# Substitutions in a nanobody directed at a DksA/TraR zinc finger protein

A methionine lies amid a largely helical patch on the target, a zinc finger DksA/TraR C4-type domain-containing protein from Alphaproteobacteria. Its flexible, nonpolar side chain has both small hydrophobic residues and charged ones for neighbours. The binder designed against this patch is a nanobody of 120 residues. All structures and changes in binding described here come from computation, not from measurement.

Target sequence: MPSQFEQKDAPRFEALIRNELAELQRLAAGTASDRAPVELDQQSVGRLSRMDAMQGQALAQASGQRRQARKVALEMALRRLEAGEFGECLDCGEPIAIKRLDIDPAATLCIACAQRNAG

Starting nanobody: EVQLVESGGGVVQPGGSLRLSCAASGFIISDNVMYWYRQAAGIERELIAAITDAGRTYYVDSVKGRFTISRDNSENTMYLQMNSLRAEDTGLYYCATILIGPDGPPTVYWGQGTLVTVSS

Predicted starting complex, target first:
Amino acid sequence: MPSQFEQKDAPRFEALIRNELAELQRLAAGTASDRAPVELDQQSVGRLSRMDAMQGQALAQASGQRRQARKVALEMALRRLEAGEFGECLDCGEPIAIKRLDIDPAATLCIACAQRNAG
Amino acid sequence: EVQLVESGGGVVQPGGSLRLSCAASGFIISDNVMYWYRQAAGIERELIAAITDAGRTYYVDSVKGRFTISRDNSENTMYLQMNSLRAEDTGLYYCATILIGPDGPPTVYWGQGTLVTVSS
């Protein structure tokens, strides 16, 4: 039988979520200049180096979008923890399996509802 | 195309009220979790409220009891009723959602923001 989330697990999940949020904030602060529009100094950047910088900027922008979406999802998970509703499926209200939450603490649907919505 | 348009911001005295609107197009708000964020000058945006597709609501402690999130599904519009406003509520207010396309990563969509200024 799959284990279900219980309120005794809440401190463990809160710590996991806050640790990931802190890492996301650190990465965003450390890569903010990578997301800036590319302005290349031709004296300090050669033609091939300029292409590498433009590719790095594009990857950083895509990574920033994914990190921002993850940050929003994790912030919601914290609100649900504070409300005593973490681990409840948003669609049906049944418990989300703890294994699913261990893989993704921002999960909001049980596997049955996730499969129905994916069609 | 996906669009979120906030409105209803303005200047209000402490203790006053404002109602913000977030009109959505290009997706159905009742199928998605919708968020309100605010951003004070020099600070990163902070989540302040959310409403799920099932209609459950969540708030940060600093706004609980003063702010109420709601939606009108027939107009595809979300609202934030803000009462007992304080100077620290001053900032740009954004609505947001996360949408996932079949071939793309999850993406947060933001409106342009509506300014709320609470000053005496």

Residues are numbered sequentially along each chain, without an antibody numbering scheme. The methionine is target M76, which the starting binder covers with Y35 from its first binding loop, CDR1, and with A50 and Y58 from CDR2. To one side, CDR3 lies along target R66, Q68, A69 and V72. To the other, CDR2 reaches target R79, R80, E85 and L90. Each mutant is made from, and compared with, the best design so far, called the parent.

1. Engineered into the parent, P106->Y greatly loosens predicted binding. The CDR3 proline only grazes target Q65 and A69, yet the mutant cannot be placed reliably on the target. Proline restricts the backbone, so its value may lie in shaping the loop.

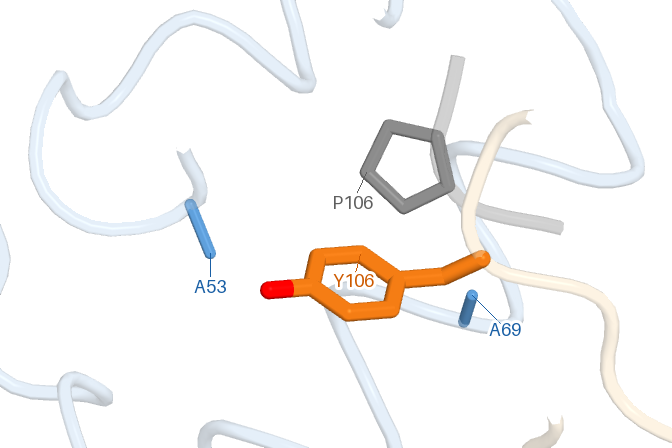
P106->Y near target A53 and A69, with the old side chain gray, the new one orange and target residues blue. Only one of the repeated predictions is pictured each time, with dashes for its possible hydrogen bonds; the discussion ignores those that don't recur across predictions.

2. In terms of predicted binding, R56->H + Y59->V makes the binder far inferior to the parent. In CDR2, R56 forms salt bridges with target E85 and E88, while Y59 just brushes target R79. Histidine, shorter and mostly uncharged, would replace those bridges poorly, but the mutant has no dependable model and either substitution could be responsible.

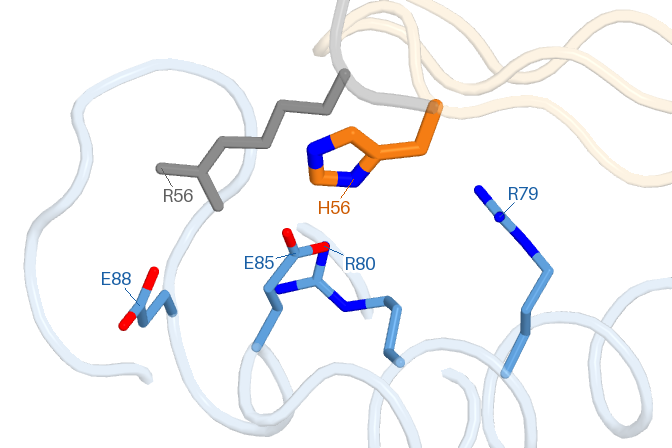
R56->H beside target R79, R80, E85 and E88.

3. With Y58->R + P105->W installed, the nanobody is expected to prove a much poorer binder. The parent's Y58 lies against target M76, R79, R80, A83 and E85, and its P105 rests on target R66. No convincing complex emerges for the mutant. An arginine beside target arginines may be repelled, and tryptophan may crowd CDR3.

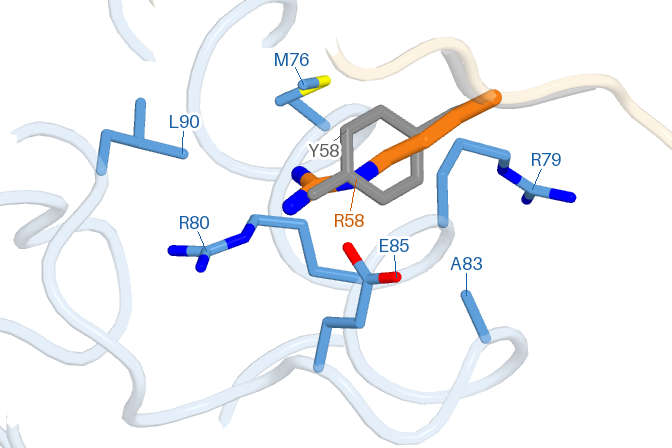
Y58->R, laid onto the parent's pose, with target M76, R79, R80, A83, E85 and L90.

4. P106->A severely impairs modelled binding. As with tyrosine, the light contact with target Q65 and A69 gives way to an uncertain placement of the whole binder. Since a small replacement fares as badly as a large one, loss of proline's rigidity is a likelier cause than crowding.

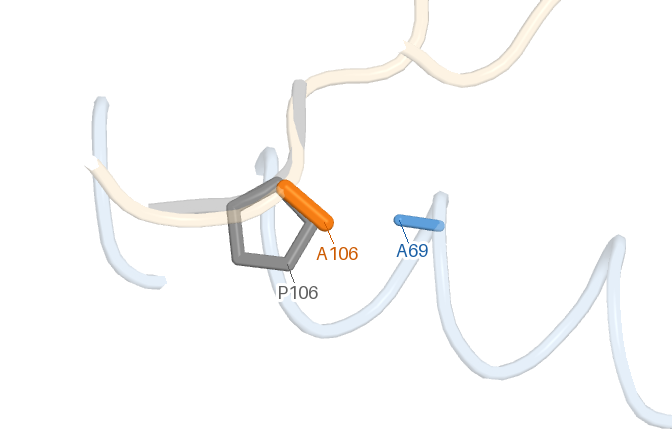
P106->A beside target A69.

5. After Y58->F + Y59->Q, the computed affinity is about the same, and the parent is retained. F58 still lies against target R79, R80 and A83, but gives up tyrosine's hydrogen bonds to R80 and E85 and its packing with M76 and E85. Q59 makes no lasting contact. The salt bridge from binder R56 to target E85 and the hydrogen bond from binder W110 to target Q68 also disappear. New packing may compensate: binder L47 shifts from target E75 to M76, while binder A54 and P105 meet target D91 and A62, respectively.

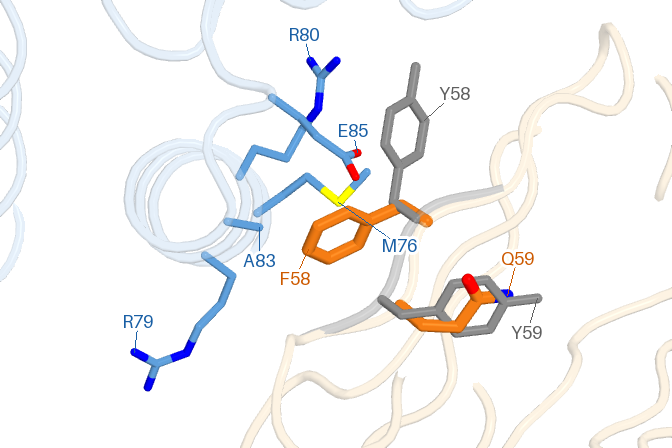
Y58->F + Y59->Q, with the parent laid onto the new pose, beside target M76, R79, R80, A83 and E85.

6. If the binder is given A54->W + Y58->R, it is predicted to bind far worse. In the parent, A54 skims target L90 and Y58 is broadly engaged; the mutant finds no trustworthy position. Both mutants carrying R58 fare badly, which suggests a need for the aromatic ring, although neither tests that substitution alone.

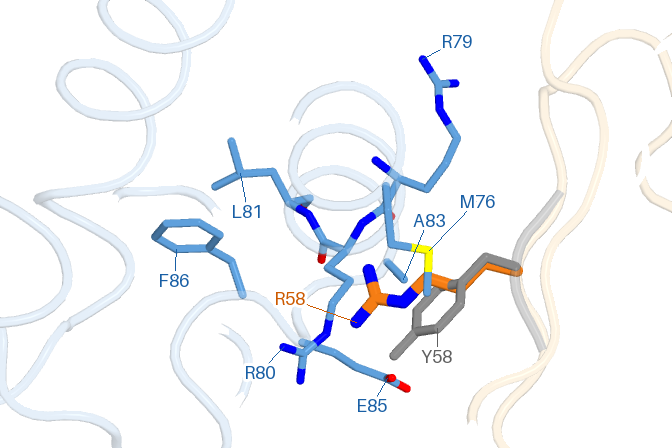
Y58->R, laid onto the parent's pose, with target M76, R79, R80, L81, A83, E85 and F86.

7. Introduced into the parent, A50->Y + V108->L sharply weakens computed binding. Binder A50 sits against target M76, and binder V108 against target Q68, A69 and V72. Both replacements add bulk where the surfaces already meet, so crowding is plausible, though no reliable structure is available to show it.

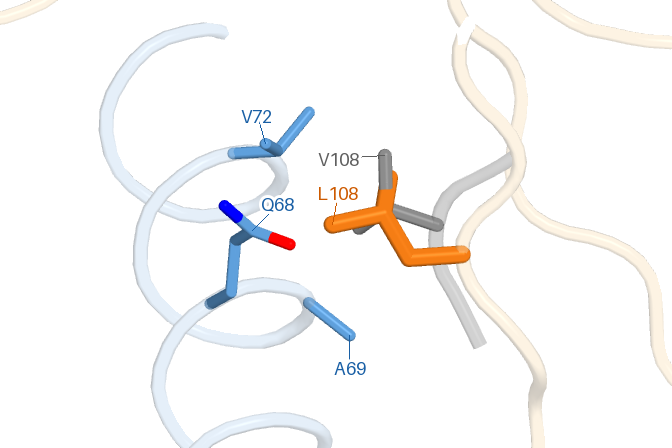
V108->L, laid onto the parent's pose, with target Q68, A69 and V72.

8. As a binder, the Y59->V mutant is predicted to be inferior to the parent. The faint contact with target R79 goes, as does the hydrogen bond from binder W110 to target Q68. Mutant 5 loses both without a net penalty, so these contacts do not readily explain the decline.

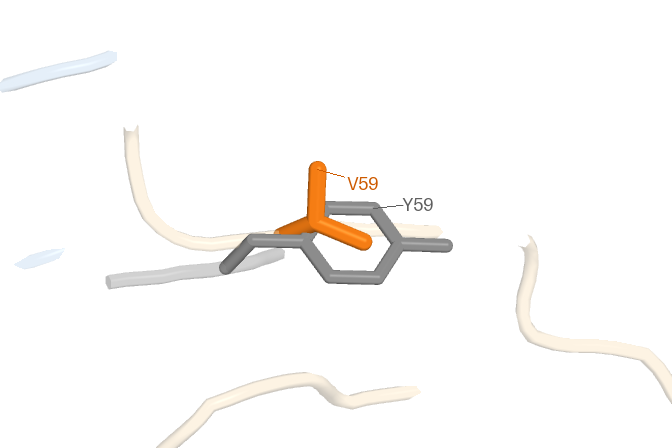
Y59->V, with no target residue near enough to be drawn.

9. With R56->I in place, the nanobody is expected to be a far weaker binder. Isoleucine cannot form arginine's salt bridges to target E85 and E88, and the complex becomes uncertain. This single substitution suggests that a long, positive side chain is valuable here, despite the like charge of target R80 nearby.

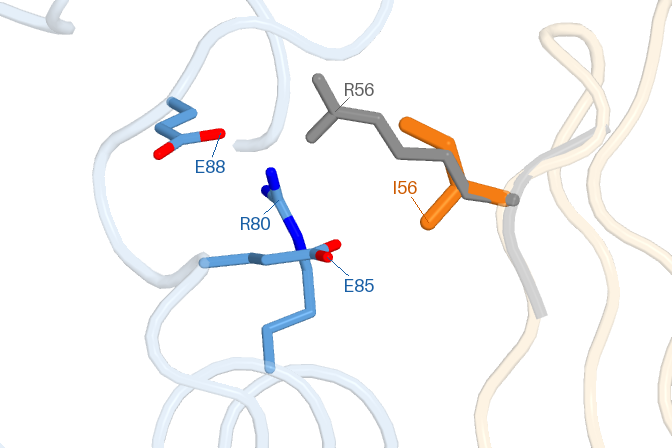
R56->I, laid onto the parent's pose, with target R80, E85 and E88.

10. R56->Y + V108->K greatly impairs predicted binding. The pair removes the charge facing target E85 and E88 and introduces one where valine meets target Q68 and the nonpolar A69 and V72. Either change could be costly, and the mutant's own contacts cannot be assigned with confidence.

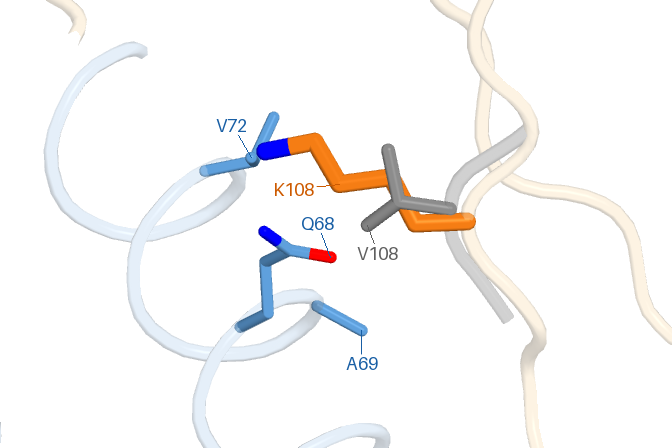
V108->K, laid onto the parent's pose, with target Q68, A69 and V72.

11. After T52->Y, the modelled affinity is much lower. The compact CDR2 threonine fits against target L90, whereas the tyrosine mutant has no well-defined binding position. There is probably too little room for an aromatic ring.

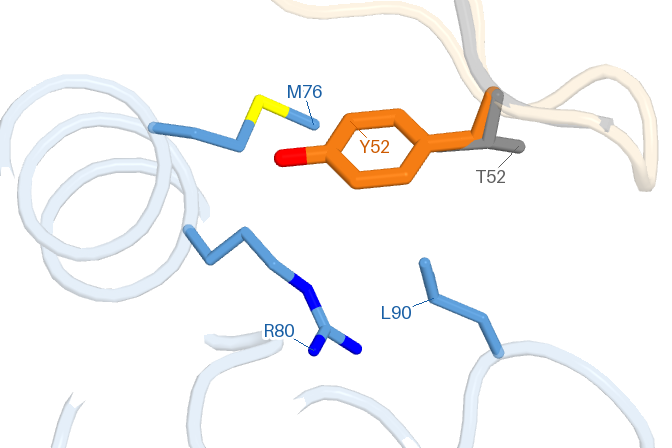
T52->Y, laid onto the parent's pose, with target M76, R80 and L90.

12. Given P105->I, the nanobody is predicted to bind better. Proline at this CDR3 position rests only on target R66, while isoleucine reaches target A62 and Q65 as well. Its branched hydrocarbon presumably covers more of the helix, including the nonpolar stems of polar side chains. This mutant becomes the parent.

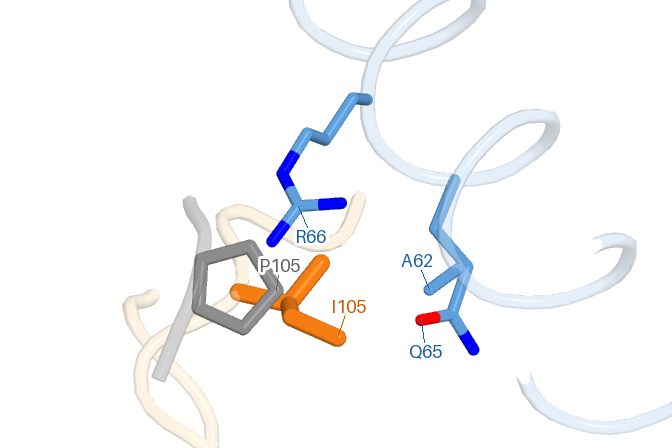
P105->I beside target A62, Q65 and R66.

13. Engineered into the new parent, G101->P + P106->E loosens predicted binding. Binder position 101 has no steady contact before or after. P106, which now sits against target A69, becomes a glutamate that only skims Q65 and A69, and binder I105 loses its packing with target Q65 and R66. The loop may be reshaped by either substitution.

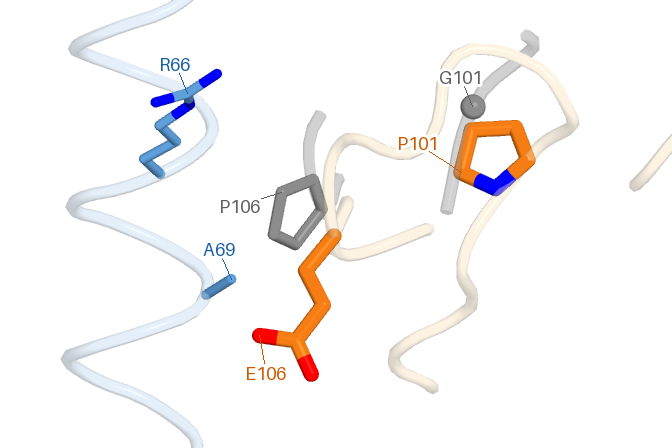
G101->P + P106->E with target R66 and A69.

14. In terms of computed binding, Y35->V leaves the binder inferior to the parent. The CDR1 tyrosine spans target V72 and M76, but valine scarcely reaches M76, and binder I105 also loses its packing with target Q65. The shorter side chain apparently leaves the hydrophobic centre of the site underfilled.

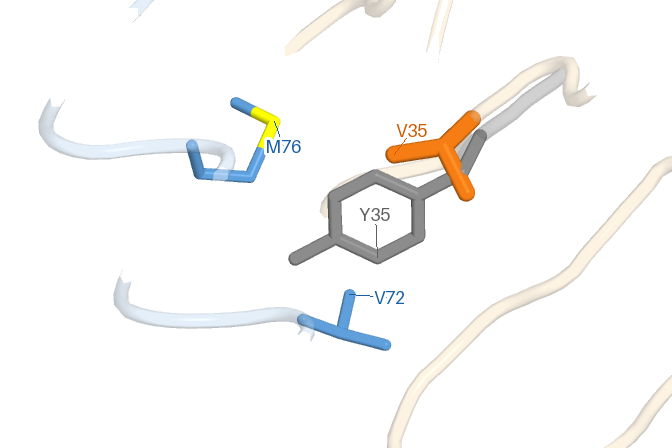
Y35->V beside target V72 and M76.

15. With Y35->N + I105->Q installed, a much poorer binder is expected. Polar amides replace both the ring over target V72 and M76 and the hydrocarbon against target A62, Q65 and R66, and no credible complex results. Lost hydrophobic packing is a reasonable explanation, though the two effects cannot be separated.

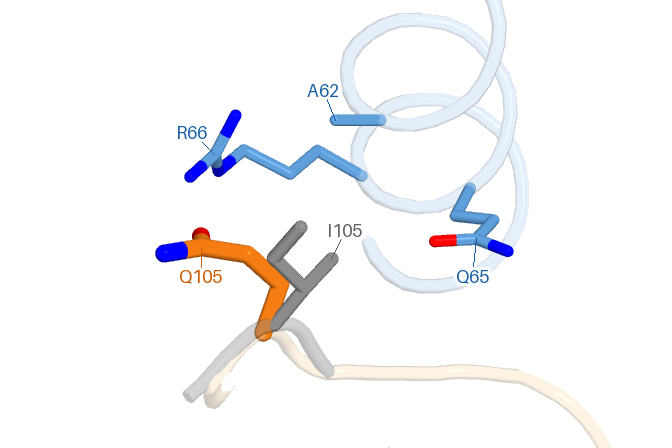
I105->Q, laid onto the parent's pose, with target A62, Q65 and R66.

16. I98->V + G101->N improves predicted binding. In CDR3, I98 meets target A69 and V72, whereas the smaller V98 keeps only V72. N101 lightly touches target Q65, where glycine has no lasting contact. These modest changes do not clearly explain the gain, and neither substitution can be credited alone. Both pass into the new parent.

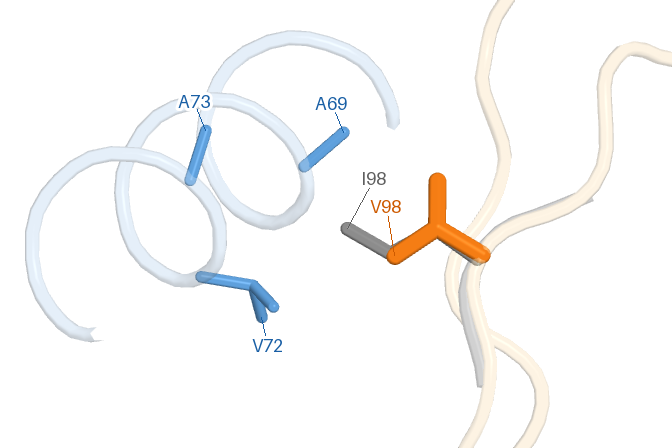
I98->V beside target A69, V72 and A73.

17. After V33->I, the computed affinity is essentially unchanged. This CDR1 valine is at the fringe of target M76, and isoleucine adds only a glancing contact with target L90, probably too little to matter. The parent keeps V33.

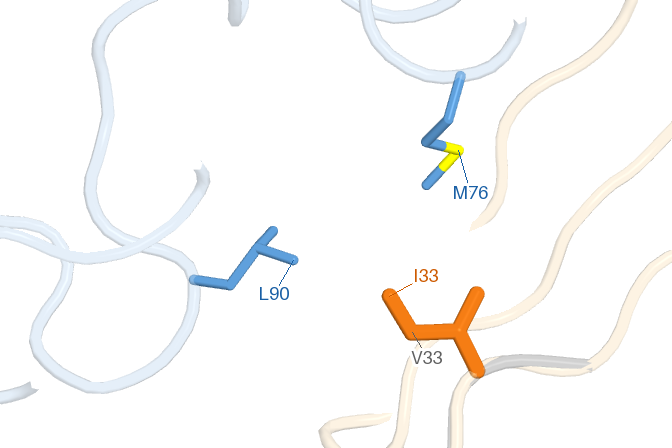
V33->I, with the parent laid onto the new pose, beside target M76 and L90.

18. If the binder receives T107->Q, it is expected to bind worse. The CDR3 threonine lies against target Q65, which glutamine hardly touches despite its greater length. Binder L47 also loses a backbone hydrogen bond to target R79, and binder T52 its packing with target L90, suggesting a shift across the interface.

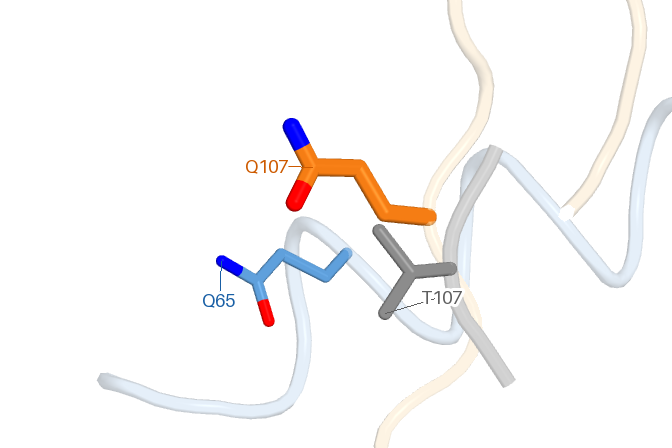
T107->Q beside target Q65.

19. Built into the parent, V108->Y greatly weakens modelled binding. Valine nestles against target Q68, A69 and V72, while the tyrosine mutant cannot be positioned with confidence. This isolated substitution supports what the paired leucine and lysine mutants only suggest: the helix leaves little space for a larger side chain.

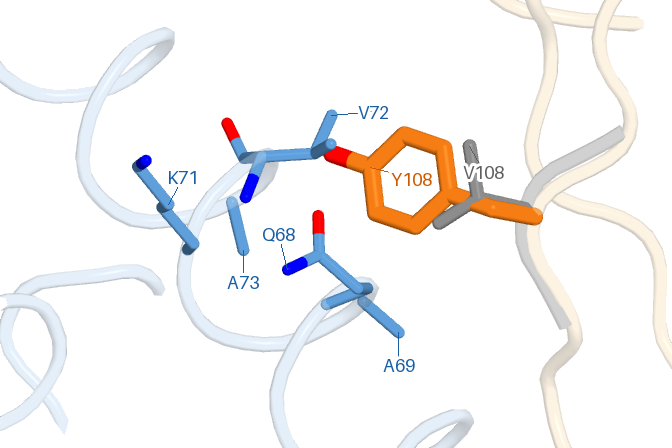
V108->Y, laid onto the parent's pose, with target Q68, A69, K71, V72 and A73.

The best design overall is mutant 16, which carries I98->V + G101->N + P105->I, all in CDR3. It is predicted to bind far better than the starting nanobody, and its interface is modelled with moderate confidence.

Final nanobody: EVQLVESGGGVVQPGGSLRLSCAASGFIISDNVMYWYRQAAGIERELIAAITDAGRTYYVDSVKGRFTISRDNSENTMYLQMNSLRAEDTGLYYCATVLINPDGIPTVYWGQGTLVTVSS

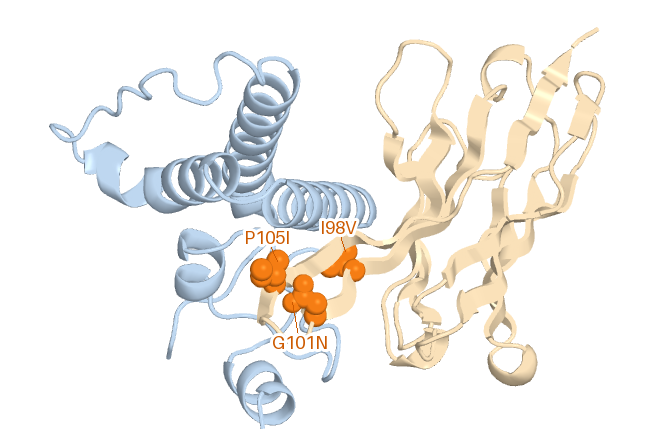
The final complex, with the target pale blue, the binder pale orange and side chains that differ from the start as orange spheres.

For this target, the predictions favor nonpolar side chains sized to fit its helical surface. Target V72 and M76 suit a large ring at binder position 35, with compact residues nearby: alanine at 50, threonine at 52 against target L90, and valine at 108. Toward target Q65, R66 and A69, the preferred CDR3 residues are isoleucine at 105, proline at 106 and threonine at 107. Valine at 98 and asparagine at 101 are supported only as a pair.

At the charged end of the site, the predictions favor arginine at binder position 56 to pair with target E85, and an aromatic ring at 58 against target R79, R80 and A83, where the hydroxyl may be dispensable. They argue against removing that charge or ring, replacing P106, putting valine at 35 or 59, or adding bulk at 52 and 108.